# Mutating a nanobody against a STAS/SEC14 domain protein

The starting design was a 125-residue nanobody (VHH) that sat with all three CDR loops against a mostly helical patch of its target, a STAS/SEC14 domain-containing protein from Sphingomonadaceae.

Target sequence: MYEITFRPAIDLIDIKWSGAFSPDIVATYAREVYAGFTSHKFSPGYLLRIDMSESAVQPQDAVVAFGEMFDGFPKASRIAIVTPSRLARMQVQRVMTQPYLRVFDRAEPALAWLTDRQTCLA

Starting nanobody: EVQLVESGGGLVQPGGSLRLSCAASGFTVRFSNIAWFRQAPGKEREGVSGIHPVLGIIYYADSVKGRFTISSDNAKNTVYLQMNSLRPEDTAVYYCARVTGVGEDEFFGIRPDYWGKGTLVTVSS

Modelled complex:
Amino acid sequence: MYEITFRPAIDLIDIKWSGAFSPDIVATYAREVYAGFTSHKFSPGYLLRIDMSESAVQPQDAVVAFGEMFDGFPKASRIAIVTPSRLARMQVQRVMTQPYLRVFDRAEPALAWLTDRQTCLA
Amino acid sequence: EVQLVESGGGLVQPGGSLRLSCAASGFTVRFSNIAWFRQAPGKEREGVSGIHPVLGIIYYADSVKGRFTISSDNAKNTVYLQMNSLRPEDTAVYYCARVTGVGEDEFFGIRPDYWGKGTLVTVSS
């Protein structure tokens, strides 16, 4: 399951995962991300937080579906992943190789990093 | 290994119909942006139609709107292009491609990354 909050005032897409995805749930999730991205007028360079702290390591068919659905999706300028699980961290790092991605144990430091203007060096 | 195999091309008279198929392997059609392109002799390859089954996005070039219909059979991992009311100017090699992005050019980006070998469609009396 998941909850998606669009915060256009701070250019943030704020997502929380709970439990495991299936390919059908990934399809629904991706449609909601796409629709909200468009309706709130987001553009490439947005901020993204995904809180995975209450979710399991995702099954491989879900990981594949995520890759297929989001290949070519407009790129974030920063991605913060929240997970205290070392296994989930390893899964993220294997499948998400963006240089602008960082992993955090807790949500508050992740948000602080995403919105910190002092880290916006060229 | 990603593969796209087109079939269904042939010779048809003006006003006739053909149905092209694009059988995909190595990826899931349902989750992908798949498009048909065509290339007439001496011309550059041009977009014809595209589909993203999960997102429900379908587009057509102006020159084929109302005559061509794109669809997918997700169980067969196959995309179809039904071509009706064919004209001599539709004569071309038709290619199926997987495209990164979702049918919108500048907002989501469209960049073909895998192509089929093509199937020849000839519309001639």

All structures and binding changes were computational predictions, not measurements. Residues were numbered sequentially along each chain, not by an antibody scheme.

In CDR1, T28 hydrogen-bonded to target E68, R30 formed a salt bridge with target D24, and F31 lay against target P23, A65 and M69. In CDR2, H52, V54, L55 and I57 together covered target A27, R31, Y34 and M69. In CDR3, V102 leaned on target Y34, while D113 sat near the like-charged target D71. Each design was made from the best one so far, called the parent, and compared with it.

## 1. F31Y

F31Y added a hydroxyl to the CDR1 ring that rested on target P23, A65 and M69. The predicted binding outlook was strongly negative, and the mutation was dropped. No reliable pose emerged. The largely nonpolar site may have lacked room or a hydrogen-bond partner for the hydroxyl.

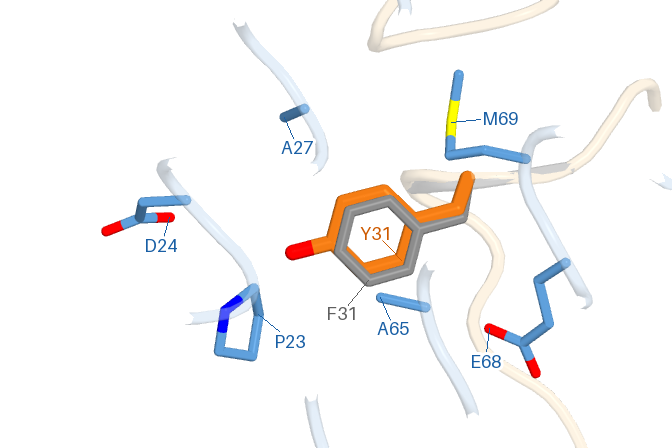
F31Y laid onto the parent's pose, with the old side chain gray, the new one orange, and target residues including P23, A65 and M69 blue. Here and below, any dashes link polar atoms that lie close in one sampled model; the description keeps to bonds found in a majority of the models.

## 2. T100W

T100W put a bulky indole in CDR3, where threonine had grazed target D71 and G72. The mutant was classed as likely to reduce affinity sharply and was discarded. It could not be placed with confidence, perhaps because tryptophan crowded this target loop.

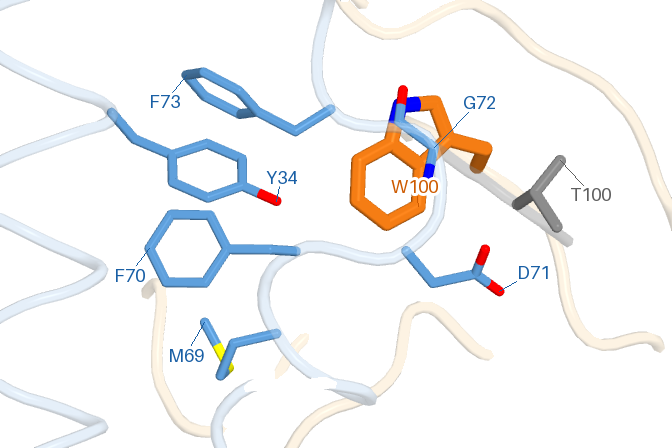
T100W with target Y34 and the stretch from M69 to F73.

## 3. T100E and F107Y

T100E placed an acid at the edge of target D71 and G72, while F107Y changed a CDR3 residue with no stable target contact. Carrying both, the nanobody was predicted to bind more weakly, so the parent stayed. Binder F31 gained contact with target E68, but binder V102 lost target Y34. E100 lay close to target D71, making charge repulsion a plausible cause, although neither mutation was tested alone.

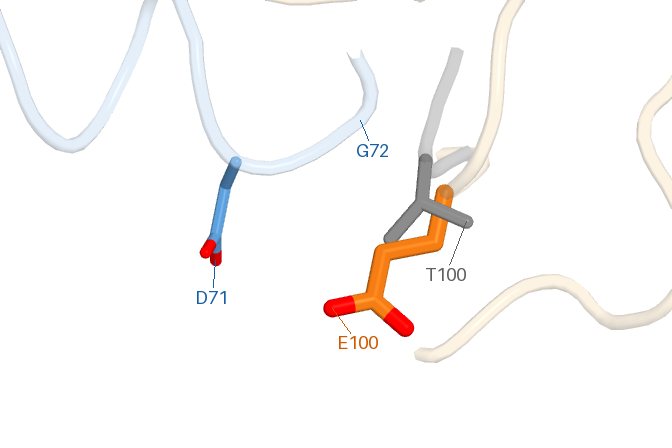
T100E beside target D71 and G72.

## 4. T28P

T28P replaced the CDR1 threonine that hydrogen-bonded to target E68 through both backbone and side chain. The model indicated severely impaired binding, and threonine was retained. The pose was unresolved, but proline has neither a backbone NH nor a hydroxyl, so it probably forfeited both bonds.

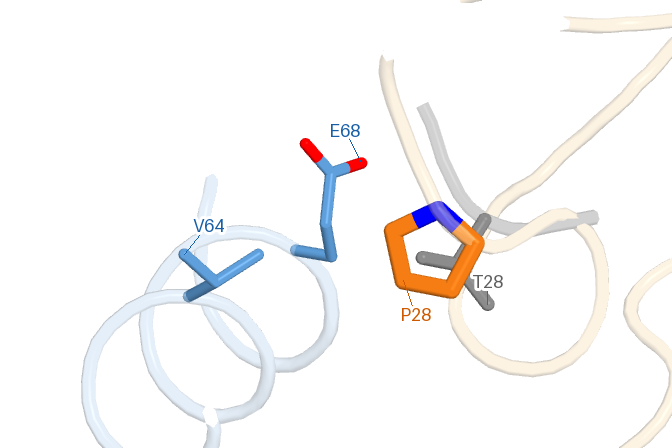
T28P with target V64 and E68.

## 5. F27N

F27N exchanged a CDR1 ring that only brushed target E68 for a small polar amide. The computed outlook was much poorer than the parent's, and the design was set aside. No dependable pose was found. So light a contact did not explain the loss; the ring may instead have supported the shape of CDR1.

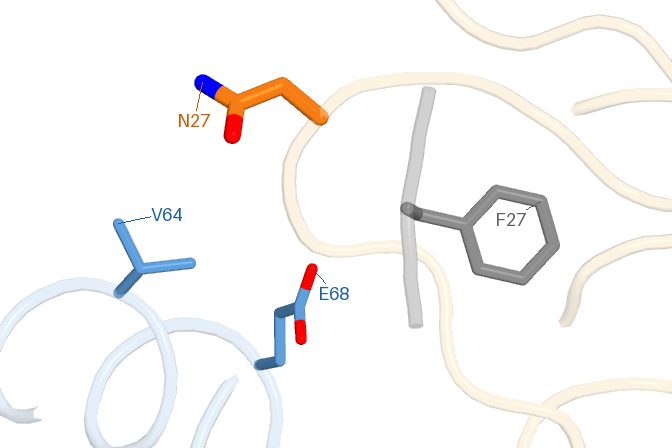
F27N laid onto the parent's pose, with target V64 and E68.

## 6. T100K and F108W

T100K introduced a positive charge where threonine had skimmed target D71 and G72, and F108W enlarged a CDR3 ring that had no lasting target contact. The pair was predicted to enhance affinity, and this design became the parent.

K100 lay against target D71 and formed a salt bridge with it. W108 made no regular contact, and binder I57 lost target Y34. Charge pairing was the likeliest explanation, consistent with the poorer result for the design carrying E100, but a contribution from W108 could not be excluded.

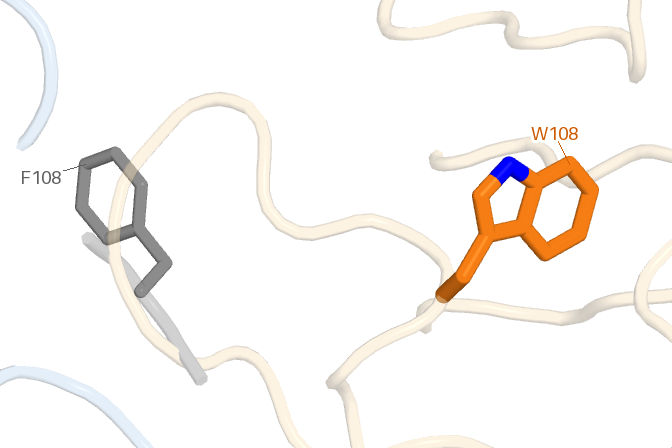
F108W, with the old binder laid onto the new pose and no target residue close enough to draw.

## 7. S32K

S32K put a long, basic side chain in place of a CDR1 serine that had not engaged the target. With it, the nanobody was expected to bind more strongly, and the new parent carried S32K, T100K and F108W.

K32 rested on target E68, hydrogen-bonded to its backbone and formed a salt bridge with target D71. Binder K100 stopped packing against D71, and binder D113 no longer sat close to that acid. Binder F31 gained target A27, and binder I57 regained target Y34. Lysine probably supplied the reach and charge that serine lacked for this acidic patch.

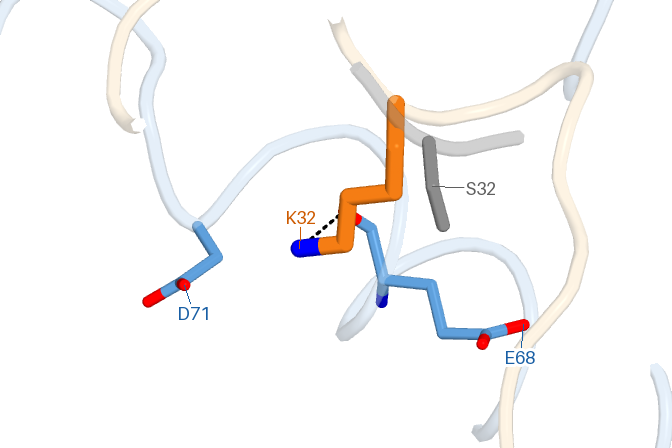
S32K with target E68 and D71.

## 8. N33S

N33S shortened a CDR1 residue with no persistent target contact. Modelled binding was essentially unaltered, and the mutation was not kept. Serine did not engage the target either, which probably explained the indifference.

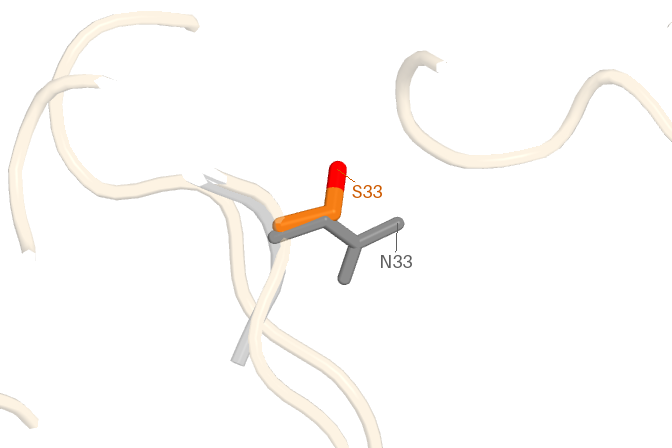
N33S, with no target residue near enough to show.

## 9. K32R and W108F

K32R changed the lysine that held target E68 and D71, while W108F restored the original ring where tryptophan had stayed clear of the target. The predicted outlook was neutral, so the parent remained.

R32 touched both acids and kept the salt bridge, but not the backbone hydrogen bond. F108 met target Y34 and P74. Binder F31 and I57 lost target A27 and Y34 respectively, and binder D113 again approached target D71. These gains and losses may have cancelled.

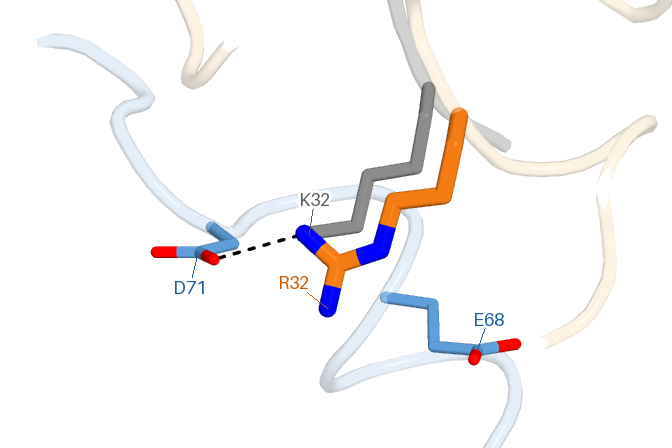
K32R beside target E68 and D71.

## 10. F31L

F31L removed the aromatic ring that by then contacted target P23, A27, A65, E68 and M69. The prediction classed it as strongly affinity-reducing, and it was rejected. There was no trustworthy pose. Together with F31Y, this suggested that the site needed phenylalanine's particular size and flat shape as well as its nonpolar character.

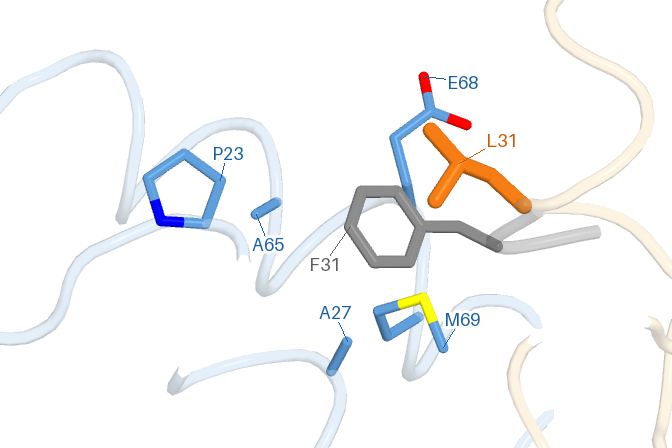
F31L among target P23, A27, A65, E68 and M69.

## 11. K32R and G109S

K32R again replaced the lysine on target E68 and D71, this time with G109S at a CDR3 position outside the contact surface. Carrying these, the nanobody was expected to bind about as well as the parent, which was retained.

R32 kept the salt bridge without the backbone hydrogen bond, and S109 found no stable partner. Binder F31 lost target A27, and binder D113 neared target D71. Both arginine designs suggested that a long, positive side chain mattered more here than its exact identity.

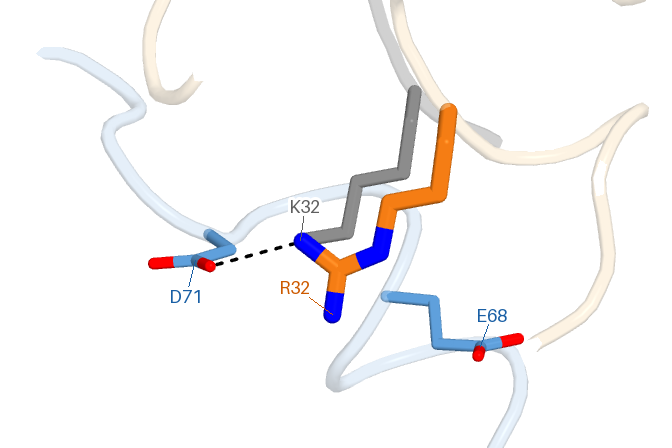
K32R with target E68 and D71.

## 12. F31L and K32H

F31L altered the ring seated among target P23, A27, A65, E68 and M69, and K32H replaced the lysine on target E68 and D71. The model returned greatly impaired binding, and neither mutation was carried forward. The pose was uncertain. F31L alone had already caused a large predicted loss, so the effect of the shorter, mostly uncharged histidine could not be judged.

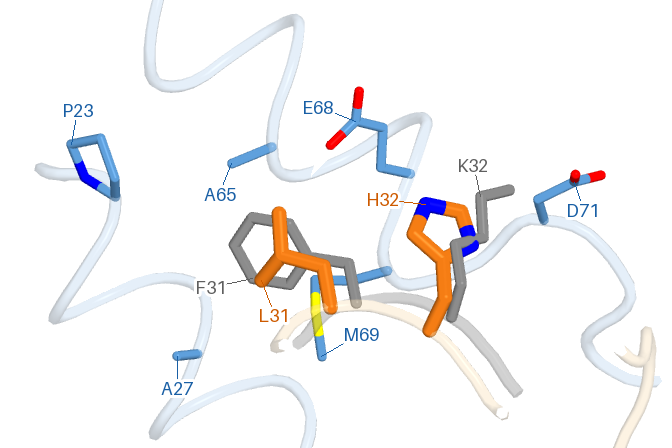
F31L and K32H with target P23, A27, A65, E68, M69 and D71.

## 13. K32Q and L55N

K32Q removed the charge facing target E68 and D71, while L55N put a polar amide where CDR2's leucine had touched target Y34 and M69. The computed outlook was very unfavorable, and the parent stood. No convincing placement was found. Loss of the salt bridge, loss of nonpolar packing, or both could have been responsible.

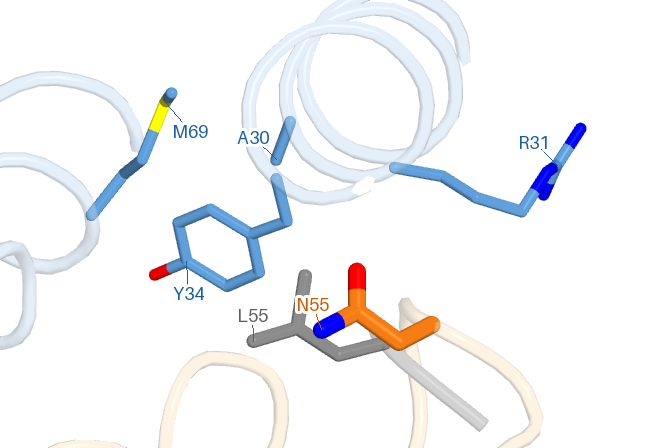
L55N with target A30, R31, Y34 and M69.

## 14. L55I

L55I moved the branch point of the side chain lying on target Y34 and M69. The mutant was classed as likely to lose much affinity and was dropped.

I55 still touched both residues. Binder I57 lost target Y34, while binder W108 gained it and binder F107 reached target S43 and P44. These contacts did not readily explain so large a drop, although branching nearer the backbone may have disturbed the fit of CDR2.

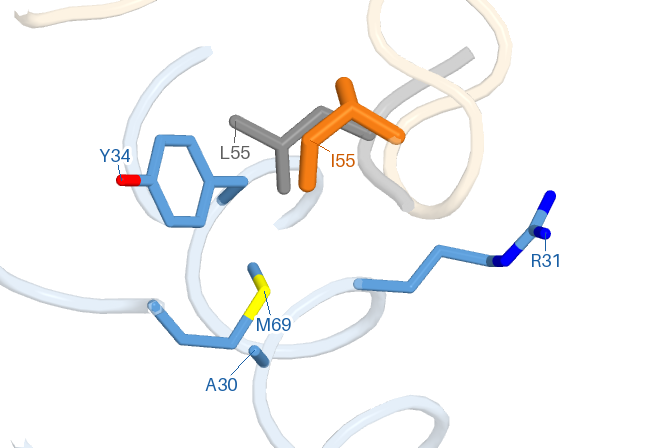
L55I beside target A30, R31, Y34 and M69.

## 15. G101S

G101S added a side chain to the CDR3 glycine that lightly touched target G72. With it, the nanobody was predicted to be a weaker binder, so glycine stayed. S101 made no lasting contact, binder I57 lost target Y34, and binder D113 came near target D71. Glycine may have allowed a backbone shape or close approach that serine hindered.

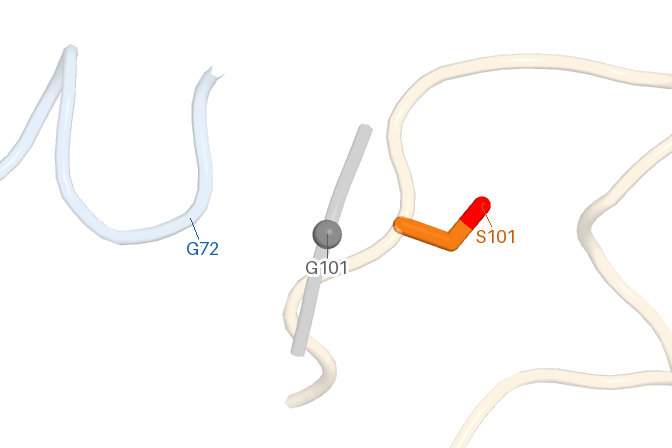
G101S with target G72.

## 16. F27L and G101A

F27L and G101A changed two residues at the fringe of the interface, next to target E68 and G72 respectively. Modelled binding was heavily impaired, and both were discarded. L27 still grazed target E68, A101 had no stable contact, and binder I57 lost target Y34. Altered loop shapes would fit the earlier results at both positions, but the two effects could not be separated.

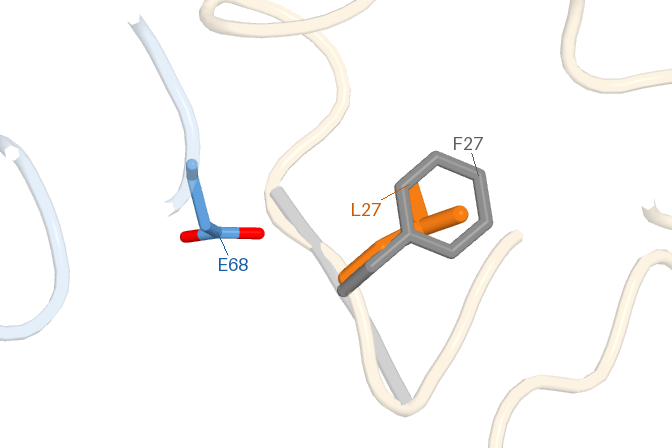
F27L with target E68.

## 17. L55F

L55F substituted an aromatic ring for the leucine against target Y34 and M69. The predicted outlook was far worse than the parent's, and leucine was kept. F55 contacted target A30, R31, Y34 and M69, but the nanobody shifted and its F31 lost target A27. The larger ring probably won its contacts at the expense of the overall fit.

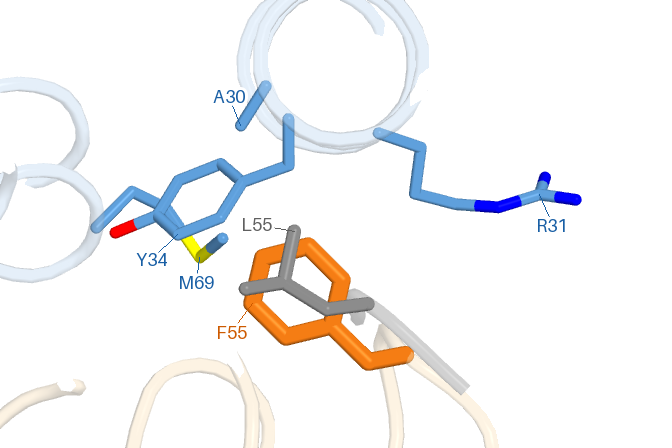
L55F among target A30, R31, Y34 and M69.

## The final design and what the target favored

Design 7, carrying S32K, T100K and F108W, was the best overall. It was predicted to bind far better than the starting nanobody, with a confidently modelled interface.

Final nanobody: EVQLVESGGGLVQPGGSLRLSCAASGFTVRFKNIAWFRQAPGKEREGVSGIHPVLGIIYYADSVKGRFTISSDNAKNTVYLQMNSLRPEDTAVYYCARVKGVGEDEFWGIRPDYWGKGTLVTVSS

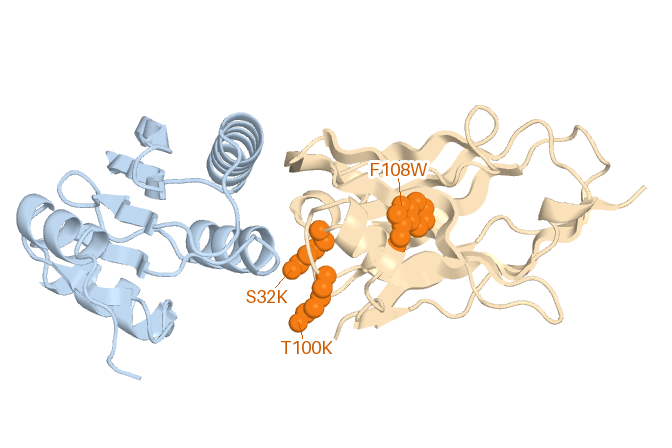
The final complex, with the target pale blue, the binder pale orange and the side chains that differ from the start as orange spheres.

The predictions favored a closely fitted nonpolar core. Binder F31 lay among target P23, A27, A65, E68 and M69. Binder H52, V54 and L55 gathered around target M69, while binder L55, I57 and V102 covered target Y34. Phenylalanine at 31 and leucine at 55 outperformed every replacement tried, even close relatives.

Around that core, the favored design offered polar partners: binder T28 hydrogen-bonded to target E68, binder R30 paired with target D24, and the backbone of binder V54 bonded to target R31. The clearest predicted gain came from lysine at binder position 32, reaching target E68 and D71, and designs with arginine there fared similarly. K100 and W108 helped as a pair, although neither was among the final design's main contacts.

The predictions argued against proline at binder position 28, tryptophan and probably an acid at 100, and replacing F27 or G101, which may have shaped their loops despite making little contact. Overall, they favored preserving the core's fit and bringing positive charge to the target's acidic edge.